# Nanobody substitutions against a Cupriavidus DUF4157 protein

The target is a DUF4157 domain-containing protein from Cupriavidus.

Target sequence: MKALRNPRCLLLESRWLVPRHFDGISLGPIVLLRPGVSAGLIAHELVHVRQFWRRPFTHGPRYLLSKAYRQACEVEAYRAQLEAAGRTPSRIANLARYLATKYRLDLDEETAARLLSAVSADDSPP

Starting nanobody, numbered sequentially along the chain: QLQLVESGGGLVQPGGSLRLSCEASGSGFSIIFMAWYRQAPGKQRELVAWIASGLTPNYADSVKGRFTISRDNAKNTVYLQMNSLRPEDTAIYYCAAGAFYGGLFSFHWGKGTPVTVSS

Structure prediction before any mutation:
Amino acid sequence: MKALRNPRCLLLESRWLVPRHFDGISLGPIVLLRPGVSAGLIAHELVHVRQFWRRPFTHGPRYLLSKAYRQACEVEAYRAQLEAAGRTPSRIANLARYLATKYRLDLDEETAARLLSAVSADDSPP
Amino acid sequence: QLQLVESGGGLVQPGGSLRLSCEASGSGFSIIFMAWYRQAPGKQRELVAWIASGLTPNYADSVKGRFTISRDNAKNTVYLQMNSLRPEDTAIYYCAAGAFYGGLFSFHWGKGTPVTVSS
Repeated sequence: MKALRNPRCLLLESRWLVPRHFDGISLGPIVLLRPGVSAGLIAHELVHVRQFWRRPFTHGPRYLLSKAYRQACEVEAYRAQLEAAGRTPSRIANLARYLATKYRLDLDEETAARLLSAVSADDSPP
Repeated sequence: QLQLVESGGGLVQPGGSLRLSCEASGSGFSIIFMAWYRQAPGKQRELVAWIASGLTPNYADSVKGRFTISRDNAKNTVYLQMNSLRPEDTAIYYCAAGAFYGGLFSFHWGKGTPVTVSS
């Protein structure tokens, strides 16, 4: 097991700690990753760490109990993933489908794709 | 603001080598990972390689075995050793970093350094 320790987060790289159908998962400031994951996935999970630090005592409950909060969190994380991985039409479509189907949200794929297509000018490359 | 300054780009013949460097500077930032991207004319930007200290480095399939990413944490500098260069490696190469400022994670970009592989 490989690890990166930082005052804001702990990243653990292991094939044994990540559930079978996930490549990475965030548990507050702790991020579990399979070996070989993309920089996009790491950026996605670190946005969840950022969300934790905004509300360290209530982020977990808010994420579990509020569809609106969960949607906002995942849209933010997927936008960062796209920024780090590259924004292609096929990648946006795939992530929009995943967003619409895997998080128990009241969200269709078309609306998800529009949400993921938005880009922050401050985070855009030159 | 976290500043990323690339250097080491230039013109090289096929089969040649270049070493790119990217130095990060900025008070209050804690860097989690650094990466190299490239963008050829008329193409979308693509990830080339990334590194986070203590974790396994990762590479695009097109550069695996030819490029090596490494990091000097004391200098906040990432390197890309590019060997066996091909004309299709011609691009502007961008340094990027994922970093925290306090509890705020964000992604930061350098201005880019051009690399041309041509006879």

All structures are computed, and the effect of each substitution is inferred from the predicted interface rather than measured.

## F105L

Made on the starting nanobody, which is the initial template, F105L is predicted to be severely damaging. The binder's Phe105, in CDR3, rests against the target's helical residues Ala43, Leu46 and Arg50, and its backbone hydrogen-bonds to Arg50. The mutant cannot be placed reliably on the target. Leucine is also hydrophobic, so the missing ingredient may be the broad, flat surface of the ring.

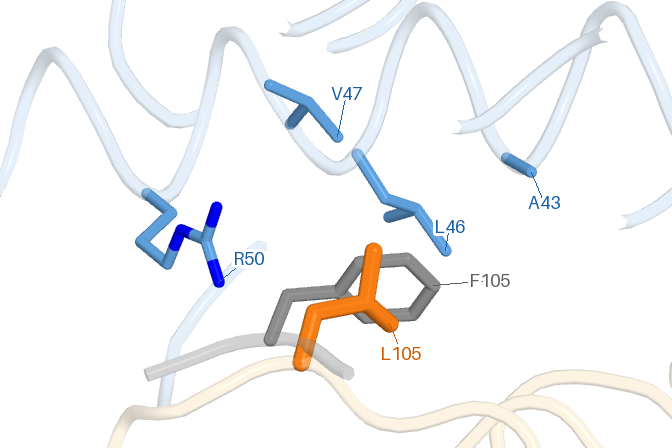
F105L is shown with the old side chain in gray, the new one in orange, and target residues Ala43, Leu46, Val47 and Arg50 in blue. The close-ups each come from a single predicted structure, whose polar contacts are dashed; the discussion ignores those that don't recur across predictions.

## A52F

With A52F, computed binding goes down sharply. Ala52 in CDR2 only grazes the target's Leu4, and the phenylalanine mutant yields no dependable complex. A light contact does not guarantee spare room, and the ring may crowd the target or its own loop.

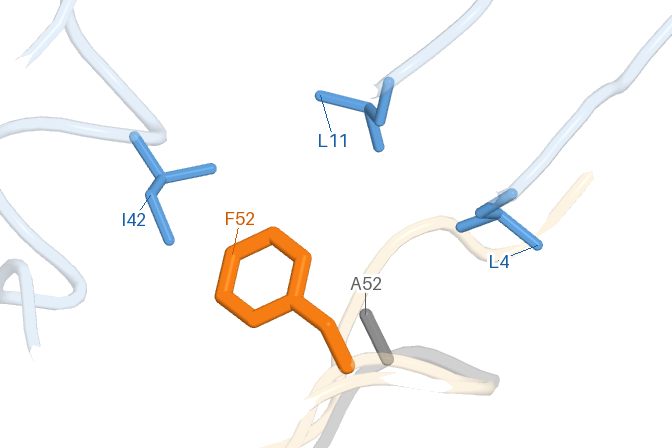
A52F appears beside target residues Leu4, Leu11 and Ile42.

## G103K

The G103K substitution is predicted to be highly damaging. Gly103 in CDR3 lies just within reach of the target's Arg8, Arg50 and Trp53. The lysine's contacts are uncertain, but a positive charge near two arginines plausibly causes repulsion.

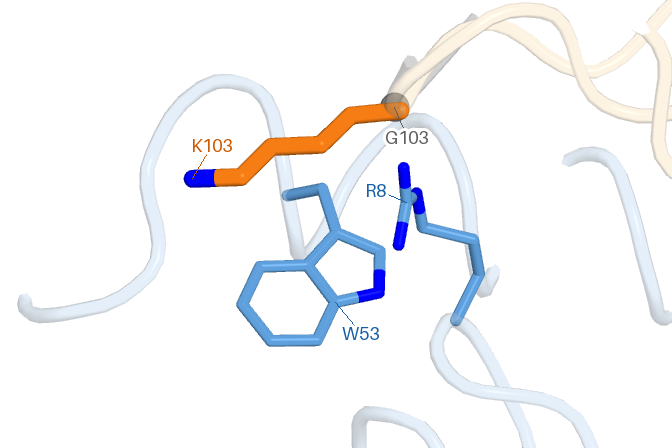
G103K is drawn with target residues Arg8 and Trp53.

## L55V

Computed binding goes down steeply for L55V. Leu55 in CDR2 spreads across the target's strand residues Lys2, Ala3, Leu4, Leu11 and Glu13. The mutant has no trustworthy bound arrangement, perhaps because the shorter valine, which branches next to the backbone, cannot cover this surface.

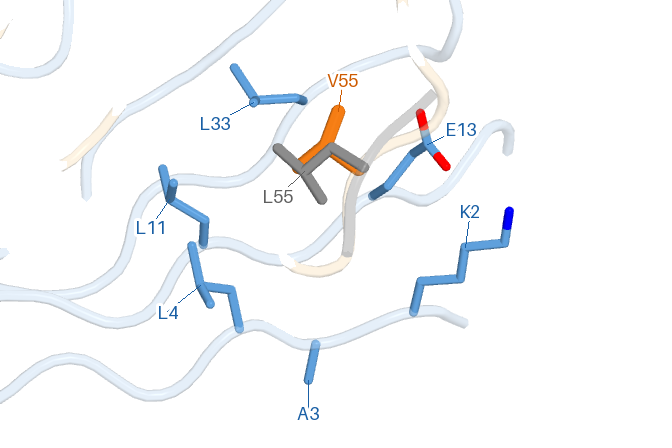
L55V is shown among target residues Lys2, Ala3, Leu4, Leu11, Glu13 and Leu33.

## T56K

T56K is predicted to be very damaging. In the template, CDR2 residue Thr56 hydrogen-bonds to the target's Lys2 and Glu13, and its backbone also bonds to Glu13. Lysine removes the short hydroxyl side chain and may repel Lys2, although the mutant's placement is too uncertain to confirm this.

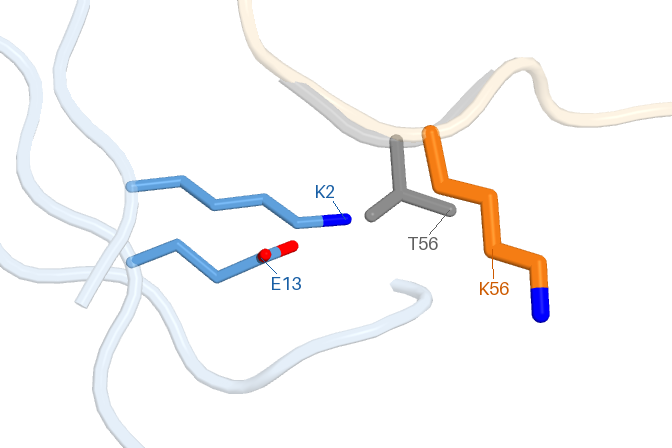
T56K appears with target residues Lys2 and Glu13.

## G54K

In the G54K mutant, computed binding goes down by a wide margin. Gly54 in CDR2 skims the target's Lys2 and Ala3, and no clear binding mode emerges once it is replaced. The loop may depend on glycine's small size or on backbone angles that other residues adopt poorly.

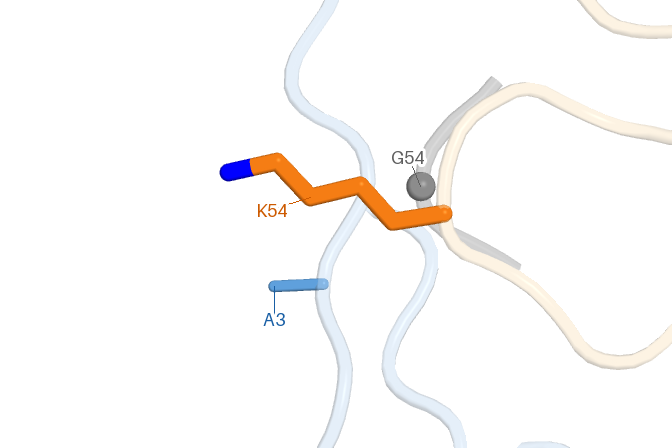
G54K is drawn next to target residue Ala3.

## F105W

The F105W substitution is predicted to be strongly damaging. The template's Phe105 fits against the target's Ala43, Leu46 and Arg50, whereas the tryptophan mutant has no well-defined fit. Taken with the leucine result, this suggests a site selective for shape, where a fused double ring is too bulky.

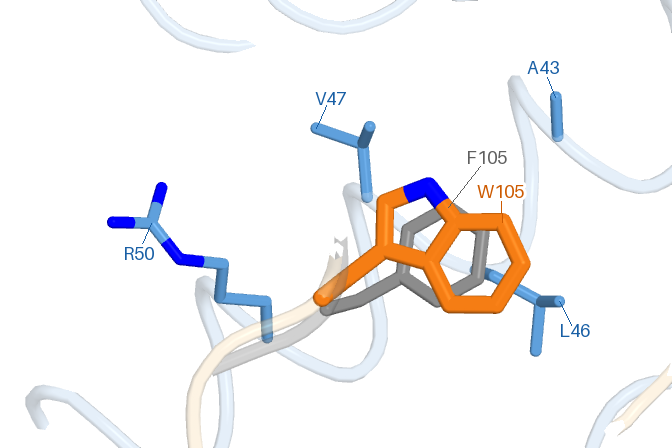
F105W is shown against target residues Ala43, Leu46, Val47 and Arg50.

## N58E

N58E sends computed binding far down. Asn58 in CDR2 touches the target's Gly36 and hydrogen-bonds to its backbone. The mutant's contacts cannot be read with confidence, but glutamate is longer, charged and unable to donate a hydrogen bond, any of which could suit this target loop poorly.

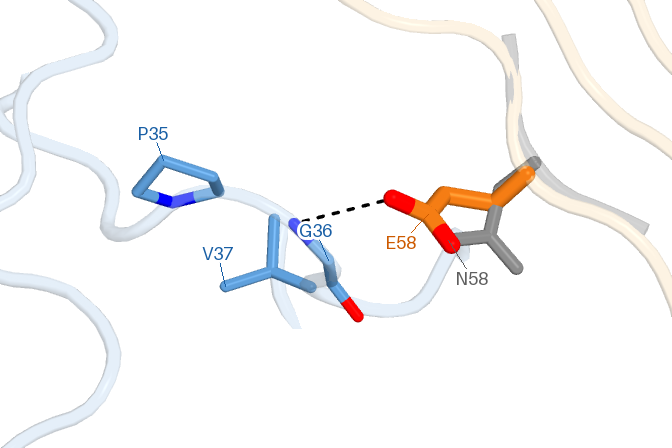
N58E appears alongside target residues Pro35, Gly36 and Val37.

## F107Y

Adding a hydroxyl through F107Y is predicted to be severely damaging. Phe107 in CDR3 lies against the target's Ala84, and the mutant gives no reliable complex. The hydroxyl may lack room or a polar partner, though the known contact does not settle the cause.

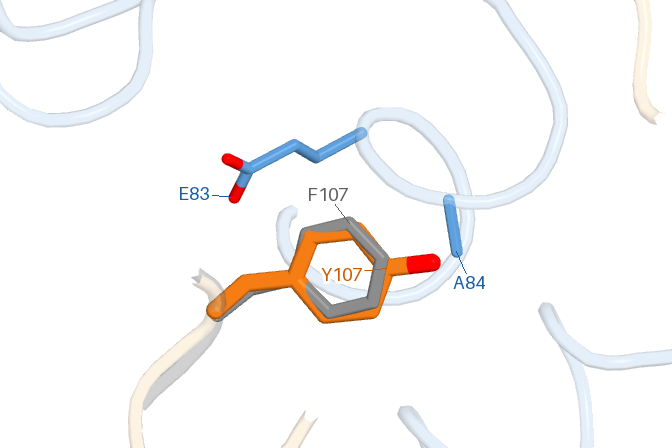
F107Y is drawn with target residues Glu83 and Ala84.

## F100I

For F100I, computed binding goes down greatly. Phe100 in CDR3 contacts the target's Arg8 and Val49, while the isoleucine mutant's position on the target is unresolved. An aromatic face can pair with both arginine and aliphatic side chains, and isoleucine probably lacks the reach and flatness to do so.

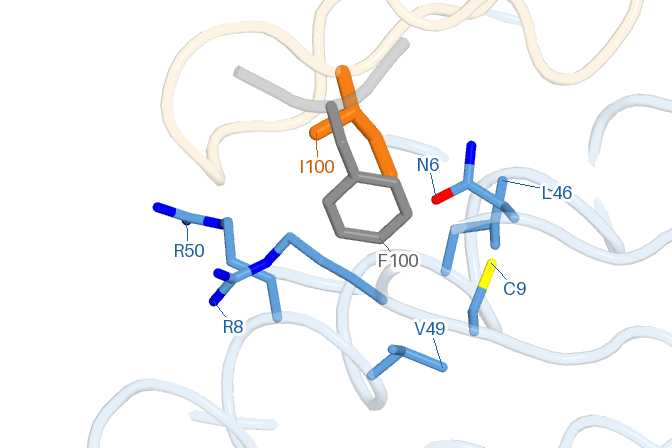
F100I is shown with nearby target residues, including Arg8 and Val49.

## F105Y

F105Y is predicted to be advantageous. The binder's Tyr105 keeps phenylalanine's packing with the target's Ala43, Leu46 and Arg50, retains the backbone hydrogen bond to Arg50, and also reaches Val47. Unlike leucine or tryptophan, it preserves the single ring and extends it modestly. No new hydrogen bond appears, so fuller packing is the likelier explanation. This mutant becomes the template.

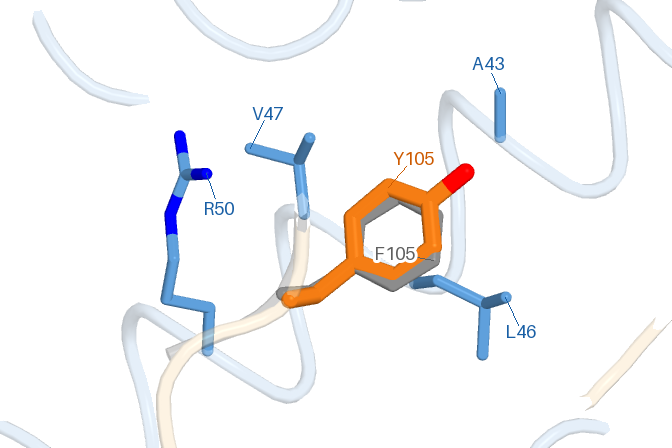
F105Y appears against target residues Ala43, Leu46, Val47 and Arg50.

## G103D

When G103D is added to the F105Y template, computed binding goes up. Where glycine made only glancing contact, the binder's Asp103 presses against the target's Arg8 and Trp53 and forms a salt bridge with Arg8. The contrast with lysine suggests that charge matters here.

Elsewhere, the binder's Leu55 loses contact with the target's Leu4, as does the binder's Tyr94 with the target's Pro126. G103D is carried forward.

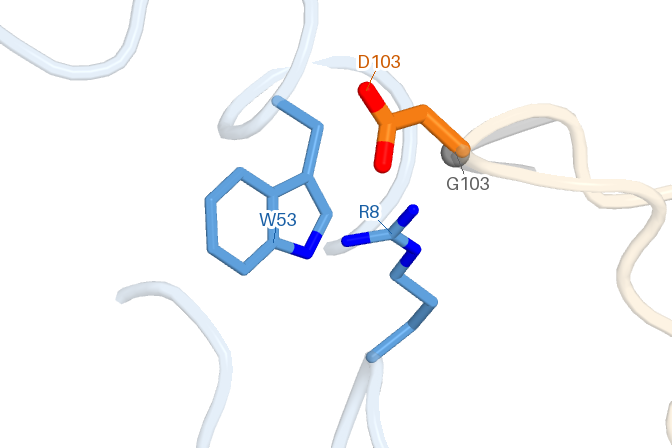
G103D is drawn beside target residues Arg8 and Trp53.

## L55I

On the G103D/F105Y template, L55I is predicted to be damaging. The binder's Leu55 covers the target's Lys2, Ala3, Leu11 and Glu13, but isoleucine keeps only Glu13. The contact between binder Tyr94 and target Pro126 returns without making up the loss. As with valine, branching next to the backbone seems a poor match for these strands, and leucine stays.

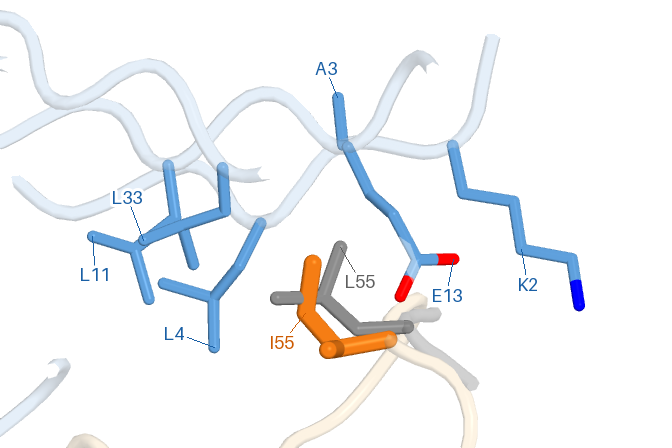
L55I is shown among target residues Lys2, Ala3, Leu4, Leu11, Glu13 and Leu33.

## L104D

Computed binding goes up with L104D. Leu104 in CDR3 hardly engages the target's Arg50, whereas aspartate forms a salt bridge with it. The gain probably comes from turning an underused hydrophobic side chain into a charge partner, so that adjacent binder aspartates each pair with a target arginine. The template now carries G103D/L104D/F105Y.

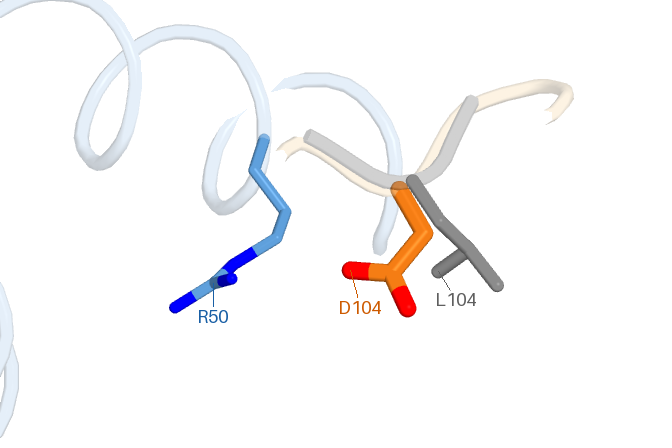
L104D appears with target residue Arg50.

## G54F

The G54F substitution is predicted to be highly damaging. The binder's Gly54 only brushes the target's Lys2 and Ala3, while phenylalanine settles against Ala3 and Leu4, so the contacts alone do not explain the drop. Because lysine also fares badly here, the loop may need glycine to hold its shape. The template is unchanged.

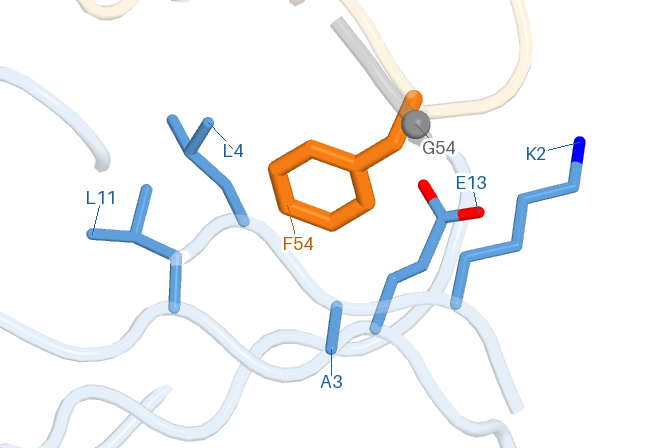
G54F is drawn with target residues Lys2, Ala3, Leu4, Leu11 and Glu13.

## F100W

F100W is predicted to be tolerated, with little change either way. The binder's Trp100 keeps phenylalanine's contacts with the target's Arg8 and Val49 and adds Cys9, Arg50 and Trp53, while binder Ile32 loses target Leu11. Set beside the isoleucine mutant, this suggests that an aromatic ring matters but a larger one brings no net benefit. Phe100 is retained.

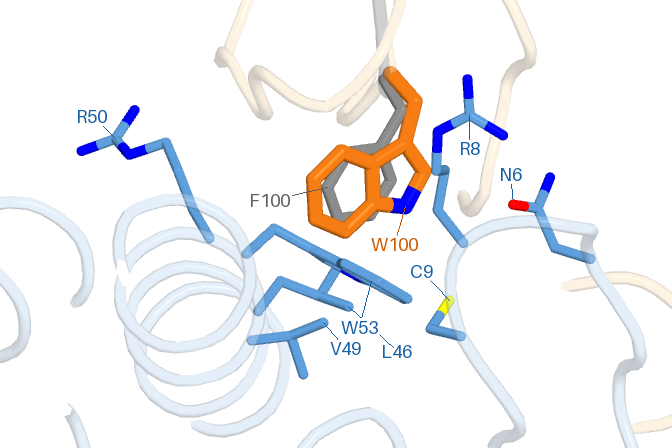
F100W is shown with target residues including Arg8, Cys9, Val49, Arg50 and Trp53.

## F33Y

With F33Y, computed binding stays about level. Phe33 in CDR1 contacts the target's Ala39, Ile42 and Leu46, and tyrosine keeps Ile42 and Leu46 while giving up Ala39. The preserved ring packing appears sufficient, but the substitution is not carried forward.

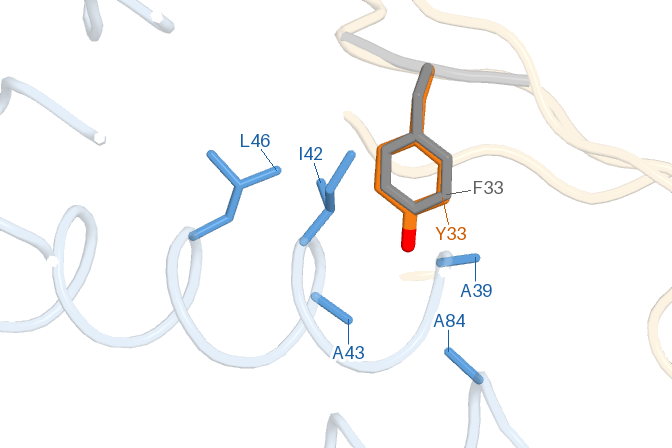
F33Y appears with target residues including Ala39, Ile42 and Leu46.

## G103D/L104D/F105Y

The best design overall carries three consecutive CDR3 substitutions, G103D/L104D/F105Y. Its computed binding is far above that of the starting nanobody, and its interface is predicted with confidence.

Final sequence: QLQLVESGGGLVQPGGSLRLSCEASGSGFSIIFMAWYRQAPGKQRELVAWIASGLTPNYADSVKGRFTISRDNAKNTVYLQMNSLRPEDTAIYYCAAGAFYGDDYSFHWGKGTPVTVSS

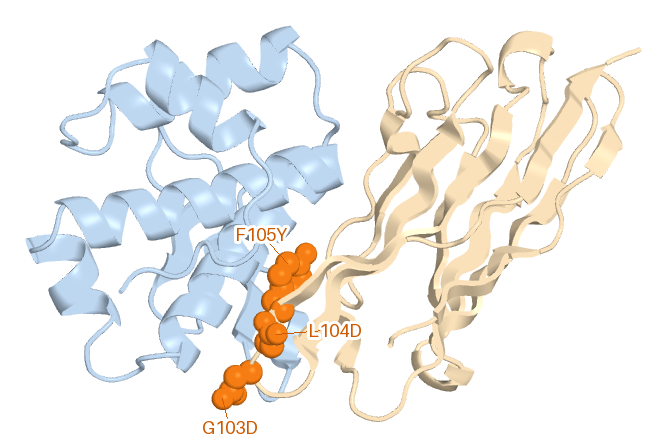
The whole final complex shows the target in pale blue and the binder in pale orange, with the G103D/L104D/F105Y side chains as orange spheres.

## What this target wants from a binder

The predictions favor a CDR3 that combines acidic and aromatic side chains. The binder's Asp103 and Asp104 pair with the target's Arg8 and Arg50, and Tyr105 covers the target helix from Ala43 to Arg50. Binder position 100 accepts phenylalanine or tryptophan, while position 107 prefers phenylalanine to tyrosine.

In CDR2, they favor keeping Ala52, Gly54, Leu55, Thr56 and Asn58, with leucine supplying the packing and threonine the hydrogen bonds to the target's strands. CDR1 position 33 takes phenylalanine or tyrosine. The binder's Ser30, Ile32, Tyr37, Leu47 and Trp50 also make modelled contacts, but their alternatives are untested.

The predictions argue against lysine at binder positions 54, 56 and 103, phenylalanine at 52 and 54, beta-branched residues at 55 and 100, and leucine or tryptophan at 105. Negative charge is favored where a target arginine can meet it, but disfavored as glutamate at position 58, which faces the target's backbone.